A tryptophan sits just ahead of the two catalytic cysteines of Aeromonas thioredoxin, offering a broad, flat ring for a binder to lean on. This run applied scripted mutations to a nanobody modeled against that site. All structures and binding effects here were computed, and none was tested in the lab.

The target: MSNIIKATSAEHCKEQMKSGIVILDFYADWCGPCKILSPVLEQISEEYLDKVRVIKVDVDNDELKPLVTAHRVRGIPTLVFLKDGEVVSTVNGITSKQNIIDKFENL

The starting nanobody, numbered sequentially rather than by an antibody scheme: QVQLQESGGGLVQPGGSLRLSCAASGDISSLMASGWYRQSPGKQRELVATITRDGRTWHVYSVKGRFTISRENAKNAWYLQMNSLKPEDTGVYYCHAAISIFRRSWGQGTQVTVSS

The predicted pose of the binder on its target:
Amino acid sequence: MSNIIKATSAEHCKEQMKSGIVILDFYADWCGPCKILSPVLEQISEEYLDKVRVIKVDVDNDELKPLVTAHRVRGIPTLVFLKDGEVVSTVNGITSKQNIIDKFENL
Amino acid sequence: QVQLQESGGGLVQPGGSLRLSCAASGDISSLMASGWYRQSPGKQRELVATITRDGRTWHVYSVKGRFTISRENAKNAWYLQMNSLKPEDTGVYYCHAAISIFRRSWGQGTQVTVSS
Repeated sequence: MSNIIKATSAEHCKEQMKSGIVILDFYADWCGPCKILSPVLEQISEEYLDKVRVIKVDVDNDELKPLVTAHRVRGIPTLVFLKDGEVVSTVNGITSKQNIIDKFENL
Repeated sequence: QVQLQESGGGLVQPGGSLRLSCAASGDISSLMASGWYRQSPGKQRELVATITRDGRTWHVYSVKGRFTISRENAKNAWYLQMNSLKPEDTGVYYCHAAISIFRRSWGQGTQVTVSS
């Protein structure tokens, strides 16, 4: 069981990201490193079920392009960390499970 | 723009092998990803394999251990080595390039038929 939300629209994502600790995962199906990162995010979502919410943002979904533009995402994977709607850090490219945990654990 | 052309498709018996080639019209070293999709009769086009700029690869589960994607930047080409072919591998194979997160290029497709 994991707490991963697949964003369906920019508005849906904005509602889900405005409170709490959130990780936005910008990805696409054609992105190999994204597919390596996905199970790591599932593990984190399960281990930190009540602490962090993971929202997956498919850059190939036209309804989500405003988010890609707003966060100035130019490469994938990109992880954006938020606390109560404010961006606190961004990780570009693939990264380790521990580095991801370090970014949100003490928020 | 990068134009893509597939080659190497054909008719093969189960258990056989084929090597697909994708020739690109220009430099491929800056592409975010190069890949192969396929479309089987009556099904949606699916991603088969991808190789990113840094050389990392991914293969869909149904072809792991049988198919291998590779890339030659000097030749502006990438390949799909298909071994131990099964009838369910039958379909049109398309090469695909992700130029940026929003810009993609497709080949015209090459038919692969696996039948006894």

That tryptophan, the target's W30, began surrounded by binder residues M32 and A33 in CDR1, L47 in the framework, and H96, A98 and R104 in CDR3. CDR2 lay along the target's helix at G32, P33 and K35, while the tip of CDR3 reached K65, V68, V73 and I76. Each variant was built on the best design so far, the incumbent, and compared with it.

With F102D and R104H in CDR3, binding would probably have stayed about the same. The binder's F102 had rested on the target's K65 and V68, whereas aspartate formed a salt bridge with K65. H104 still touched W30 but lacked arginine's salt bridge to the target's D60, and the binder's T50 lost its hydrogen bond to the W30 backbone. One charge pair may have offset the other. The incumbent stayed.

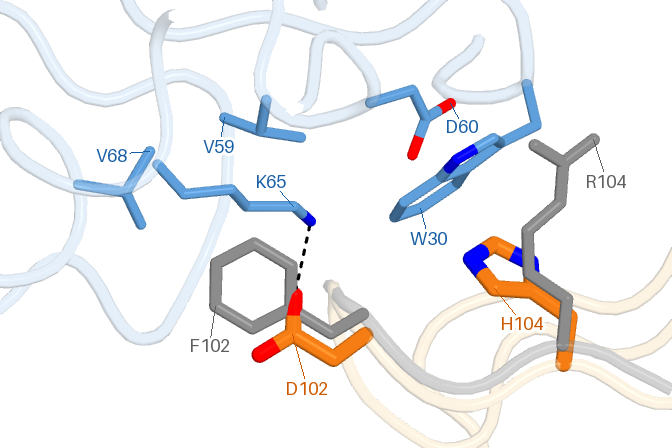
F102D and R104H near the target's W30, D60, K65 and V68, with old side chains gray, new ones orange and target residues blue. These views use one predicted model apiece and draw its polar contacts as dashes; the text counts only contacts that most of the models share.

Judged against the incumbent, A33I, A98T and I101F gave much weaker predicted binding. The model could not place this variant reliably. Both alanines had sat against the target's W30, and I101, in CDR3, against V73 and I76. Enlarging all three may have crowded the interface.

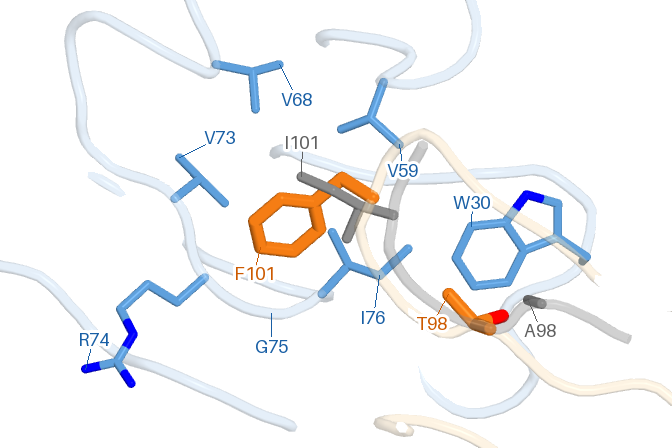
I101F and A98T near the target's W30, V73 and I76.

Introducing W58Q and I101R sharply lowered predicted affinity. No dependable pose emerged. In CDR2, W58 had covered the target's G32 and K35, and glutamine offers far less surface. Arginine also brought a charge to a spot that had faced the nonpolar V73 and I76. Either could have been costly.

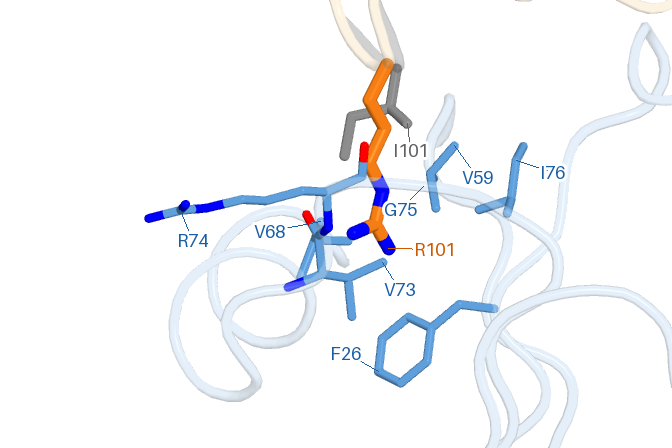
I101R, laid onto the earlier design's pose, near the target's V73, R74 and I76.

The computed effect of T52Q and I101T was roughly neutral. In CDR2, glutamine traded threonine's contact with the target's P33 for hydrogen bonds to the backbone of W30 and G32. T101, branched like isoleucine, kept I76 and bonded to the R74 backbone. The binder's L47 gained the target's D29, but T50 lost its hydrogen bond and F102 left K65. Gains and losses seemed to cancel, and the incumbent remained.

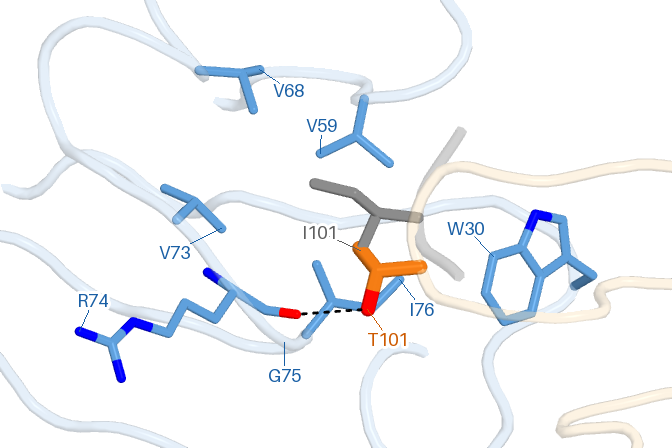
I101T near the target's V73, R74 and I76.

T50S, S100K and F102I added up to a large predicted setback. In CDR2, T50 had bonded to the target's W30 backbone, while in CDR3, S100 had only grazed W30 and F102 had covered K65 and V68. With no credible pose, the cause could not be traced.

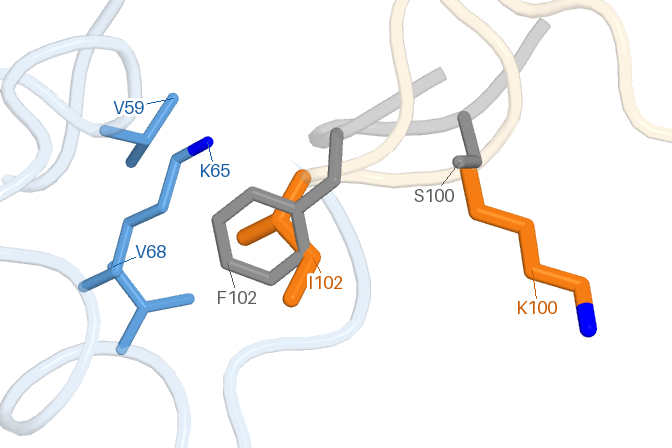
F102I and S100K near the target's V59, K65 and V68.

With T52L and R104H, binding would probably have been compromised. The variant found no settled placement. R104H had already appeared in a neutral pair, which cast some suspicion on leucine, a bulkier and wholly nonpolar replacement for the threonine beside the target's P33. Its partner mutation differed, though, so this was only a hint.

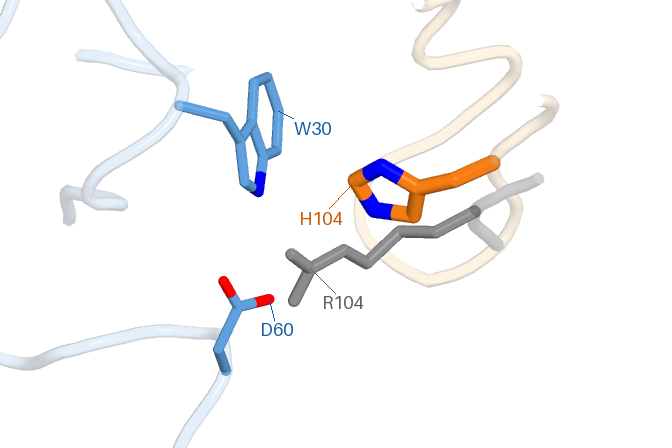
R104H near the target's W30 and D60.

Against the incumbent, R56K, A98I and F102H diminished modeled binding. R56, in CDR2, had lain on the target's I94, A98 on W30, and F102 on K65 and V68. The new pose was too uncertain to read, although isoleucine may have been an awkward fit so close to the W30 ring.

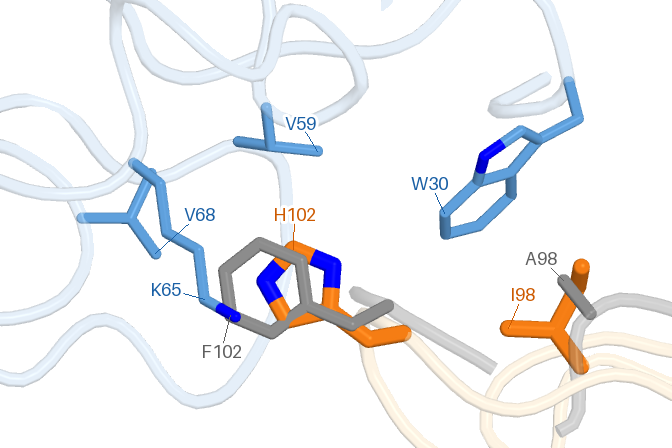
F102H and A98I near the target's W30, K65 and V68.

Introducing A98M and R104N kept predicted affinity about level. The binder shifted, with M98 meeting the target's P33 instead of W30, and N104 holding neither W30 nor D60. The binder's M32, A33 and T50 also lost W30, while A33 gained P33, T50 gained G32, and framework Y37 bonded to the W30 backbone. The shift apparently made room for methionine without a net benefit, so the incumbent stayed.

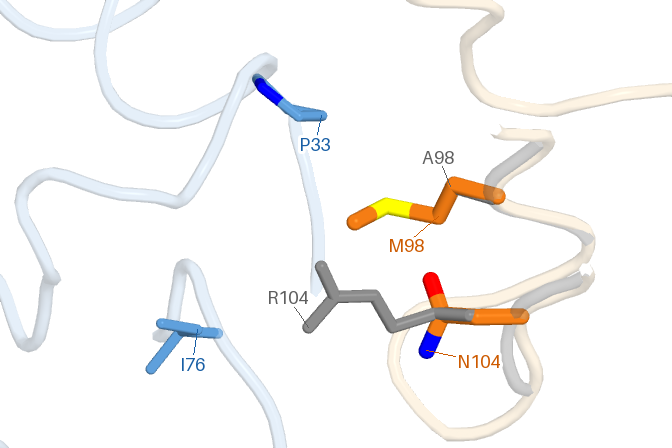
A98M and R104N near the target's P33 and I76, with the old binder laid onto the new pose.

The modeled effect of W58Y and R104D was strongly negative. No trustworthy pose was found. Tyrosine offered a smaller ring to the target's G32 and K35, and aspartate put a negative charge where arginine had paired with the target's D60. Lost surface and repulsion were both plausible causes.

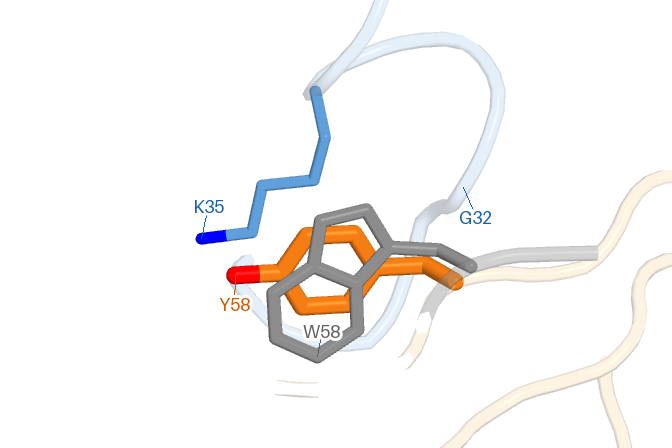
W58Y near the target's G32 and K35.

M32W and I101L amounted to a predicted setback. The placement was again uncertain. A rigid ring replaced the binder's flexible methionine beside the target's W30, and leucine moved the side chain's branch point where isoleucine had met V73 and I76. Both changes kept the surface hydrophobic, suggesting that shape mattered too.

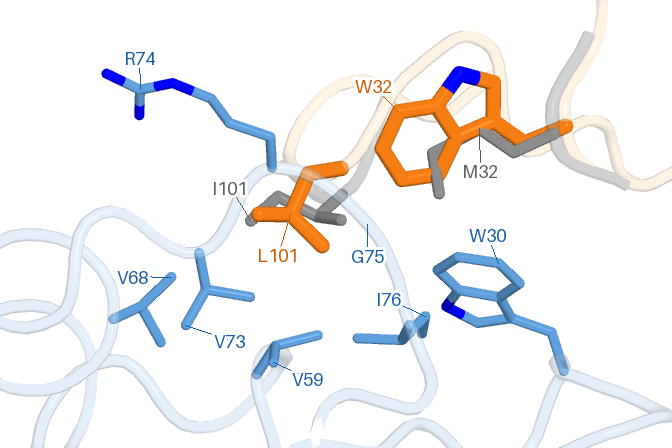
I101L and M32W near the target's W30, V73 and I76.

With A33M and R56P, binding would probably have been greatly improved. Alanine had reached only the target's W30, but methionine extended across W30, C31 and P33. The binder's W58 gained I36 and I101 gained G75. Proline gave up the contact with I94, and both the T50 hydrogen bond and the R104 salt bridge disappeared. A flexible, nonpolar chain fitting the catalytic motif was the likeliest explanation, though neither mutation was tried alone. This variant became the incumbent.

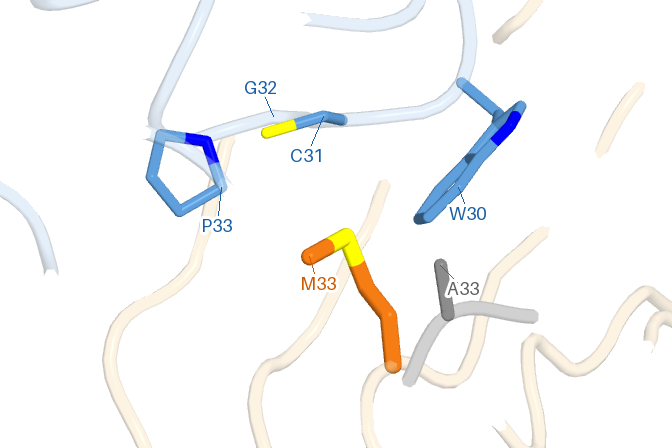
A33M near the target's W30, C31, G32 and P33.

Judged against that new incumbent, H96L and A98S gave far weaker predicted binding. Both CDR3 positions had lain against the target's W30, and the variant could not be positioned with confidence. Removing a ring and adding a hydroxyl may have spoiled the tryptophan's seat.

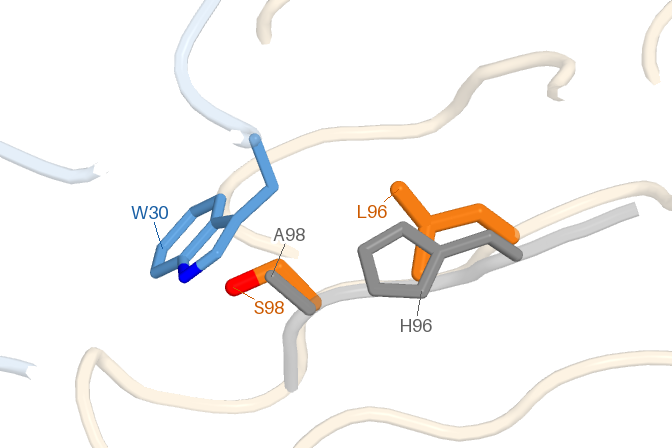
A98S and H96L near the target's W30.

Introducing A98V and R104T lowered expected affinity. Valine still touched the target's W30, but the short threonine no longer reached it as arginine had. The binder's M32 lost W30 and G75, and I101 exchanged G75 for V59. The thinner cover around W30 may have explained the decline.

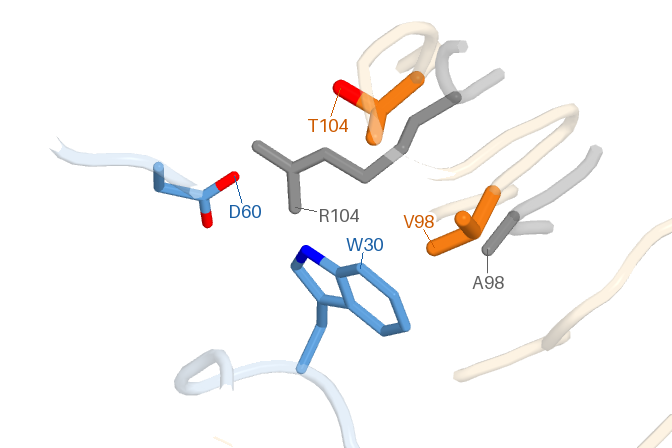
A98V and R104T near the target's W30 and D60.

The predicted effect of T50D and W58F was heavily negative. The contacts did little to explain it. F58 met the target's G32, K35 and I36 just as tryptophan had, and D50 bonded to the backbone of G32, which threonine had simply touched, while the binder's L47 lost W30. A smaller ring or a partly buried charge may have cost more than the hydrogen bond returned.

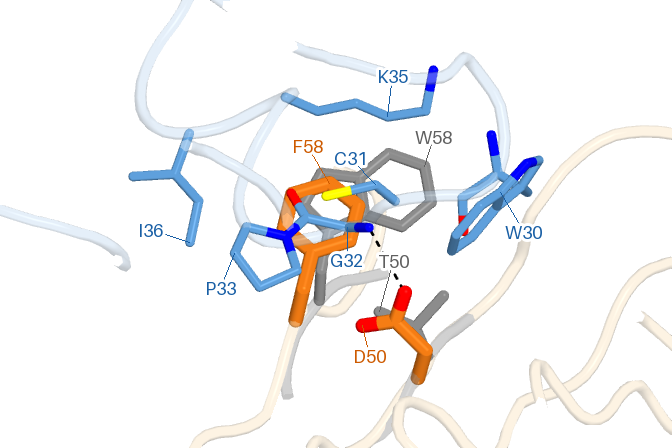
W58F and T50D near the target's W30, G32, K35 and I36.

M32L and P56R came out as a predicted improvement. Leucine kept methionine's contacts with the target's W30 and G75 but dropped I76. The restored arginine lay on I94 again, and the binder's I101 picked up V59. A more compact fit in CDR1, the recovered CDR2 contact, or both could have helped. This variant took over as the incumbent.

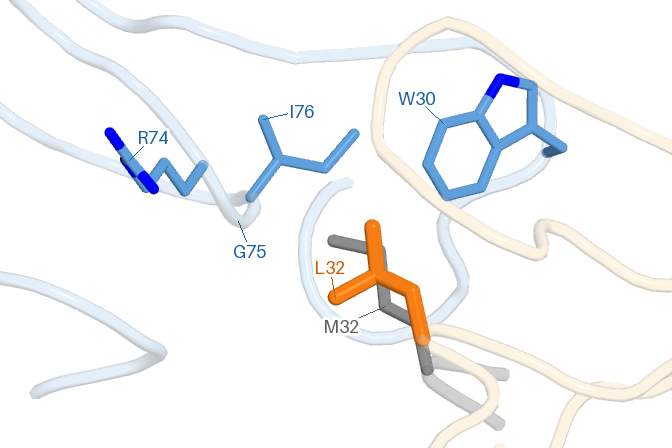
M32L near the target's W30, G75 and I76.

With R56Q, I101F and F102S, binding would probably have been badly compromised. F101 spread beyond isoleucine's patch of V59, G75 and I76 to the target's W30, V68, V73 and R74, and the binder's R104 regained its salt bridge with D60. However, S102 left V68 and only brushed K65 and D60, Q56 hardly reached I94, and L32 lost G75. The wider reach of one side chain apparently could not offset its neighbors' losses.

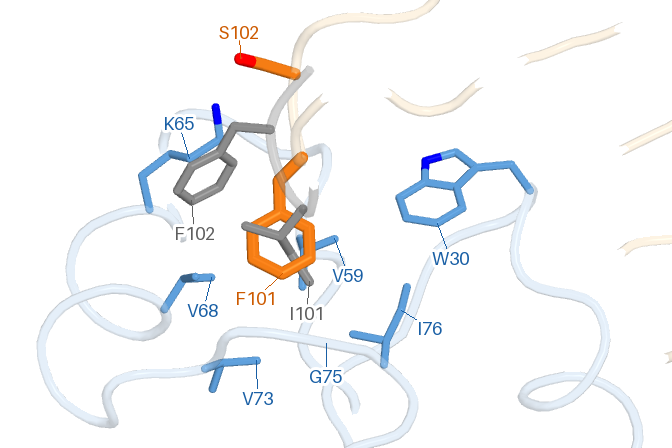
I101F and F102S near the target's W30, V59, K65, V68 and I76.

Compared with the incumbent, R56I, I101V and F102Y improved modeled binding. Tyrosine kept phenylalanine's contacts with the target's K65 and V68 and added a hydrogen bond to the V59 backbone. The smaller V101 held V59 and G75 while swapping I76 for R74. I56 only skimmed P33, I36 and I94, and the binder's L32 lost W30. Adding a hydrogen bond while keeping the ring was an appealing explanation, though not an isolated one. All three mutations were carried forward.

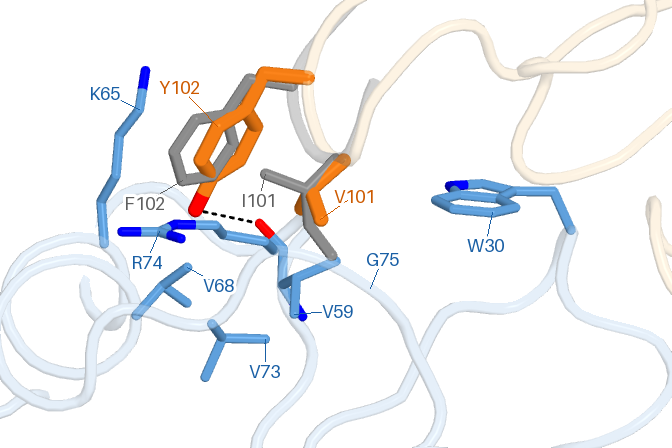
I101V and F102Y near the target's V59, K65, V68, R74 and G75.

Introducing L32I, A98T and Y102K cut predicted affinity steeply. No convincing pose remained. Branched side chains replaced the leucine on the target's G75 and the alanine on W30. Lysine removed the ring and its bond to V59, and may also have been repelled by the target's K65.

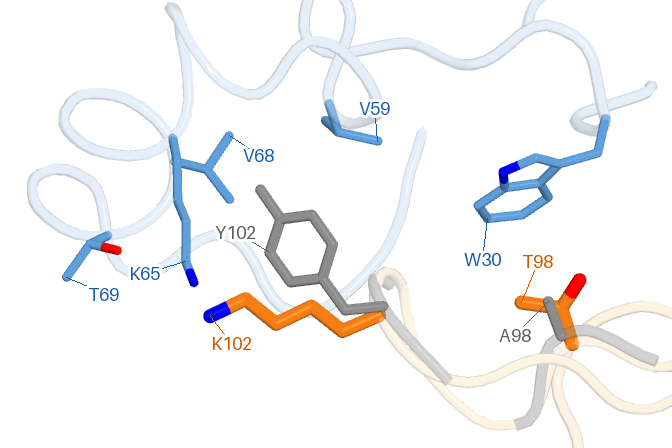
Y102K and A98T near the target's W30, V59, K65 and V68.

The computed effect of I56R, V101A and Y102F was strongly negative. The model could not settle on a placement. R56 and F102 had both served in earlier incumbents, so suspicion fell on alanine being too small to span the target's V59, R74 and G75. Losing tyrosine's hydrogen bond may have contributed as well.

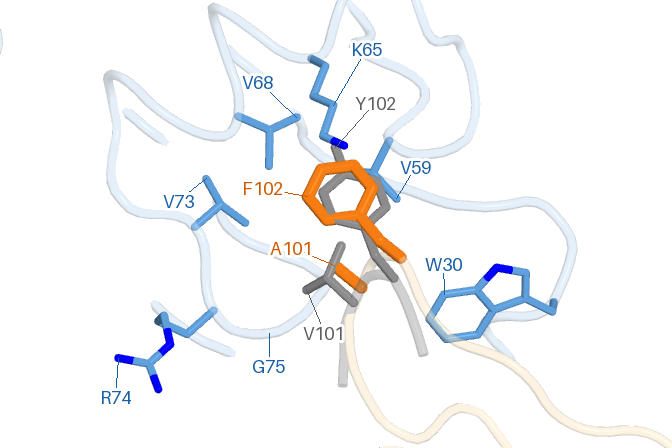
V101A and Y102F near the target's V59, K65, V68, R74 and G75.

The best design overall carried M32L, A33M, R56I, I101V and F102Y. It had a confidently modeled interface and was predicted to bind far better than the start.

Its sequence: QVQLQESGGGLVQPGGSLRLSCAASGDISSLLMSGWYRQSPGKQRELVATITRDGITWHVYSVKGRFTISRENAKNAWYLQMNSLKPEDTGVYYCHAAISVYRRSWGQGTQVTVSS

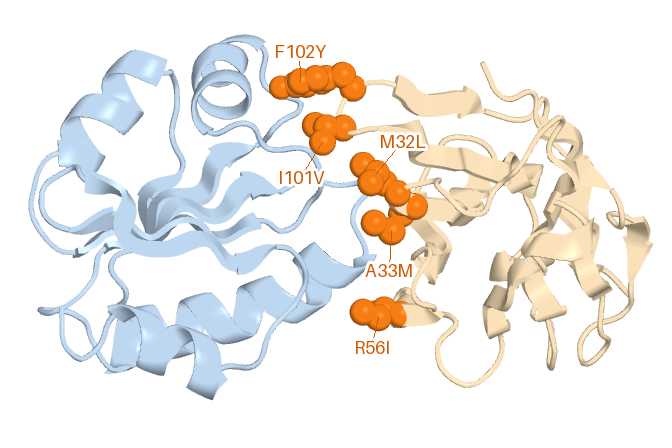
The whole final complex, with the target pale blue, the binder pale orange and side chains that differ from the start as orange spheres.

Because mutations always came in groups, the lessons were patterns rather than proofs. Above all, the predictions favored close packing around the target's W30, using the binder's L47, H96, a small alanine at 98 and the long R104, with a flexible methionine at 33 continuing across C31 and P33. Along the neighboring helix they favored threonines at binder positions 50 and 52 and tryptophan at 58, where every replacement came with a large predicted loss.

On the other side of the site, they favored leucine at binder position 32 against the target's G75, a modest side chain branched near the backbone at 101, and tyrosine at 102 to cover K65 and V68 while bonding to V59. Position 56 accepted very different residues, and the salt bridge to the target's D60 appeared dispensable. The changes to avoid, by these predictions, were shrinking the ring at 58, putting branched or polar residues at 98, and making 101 bulky, charged or tiny.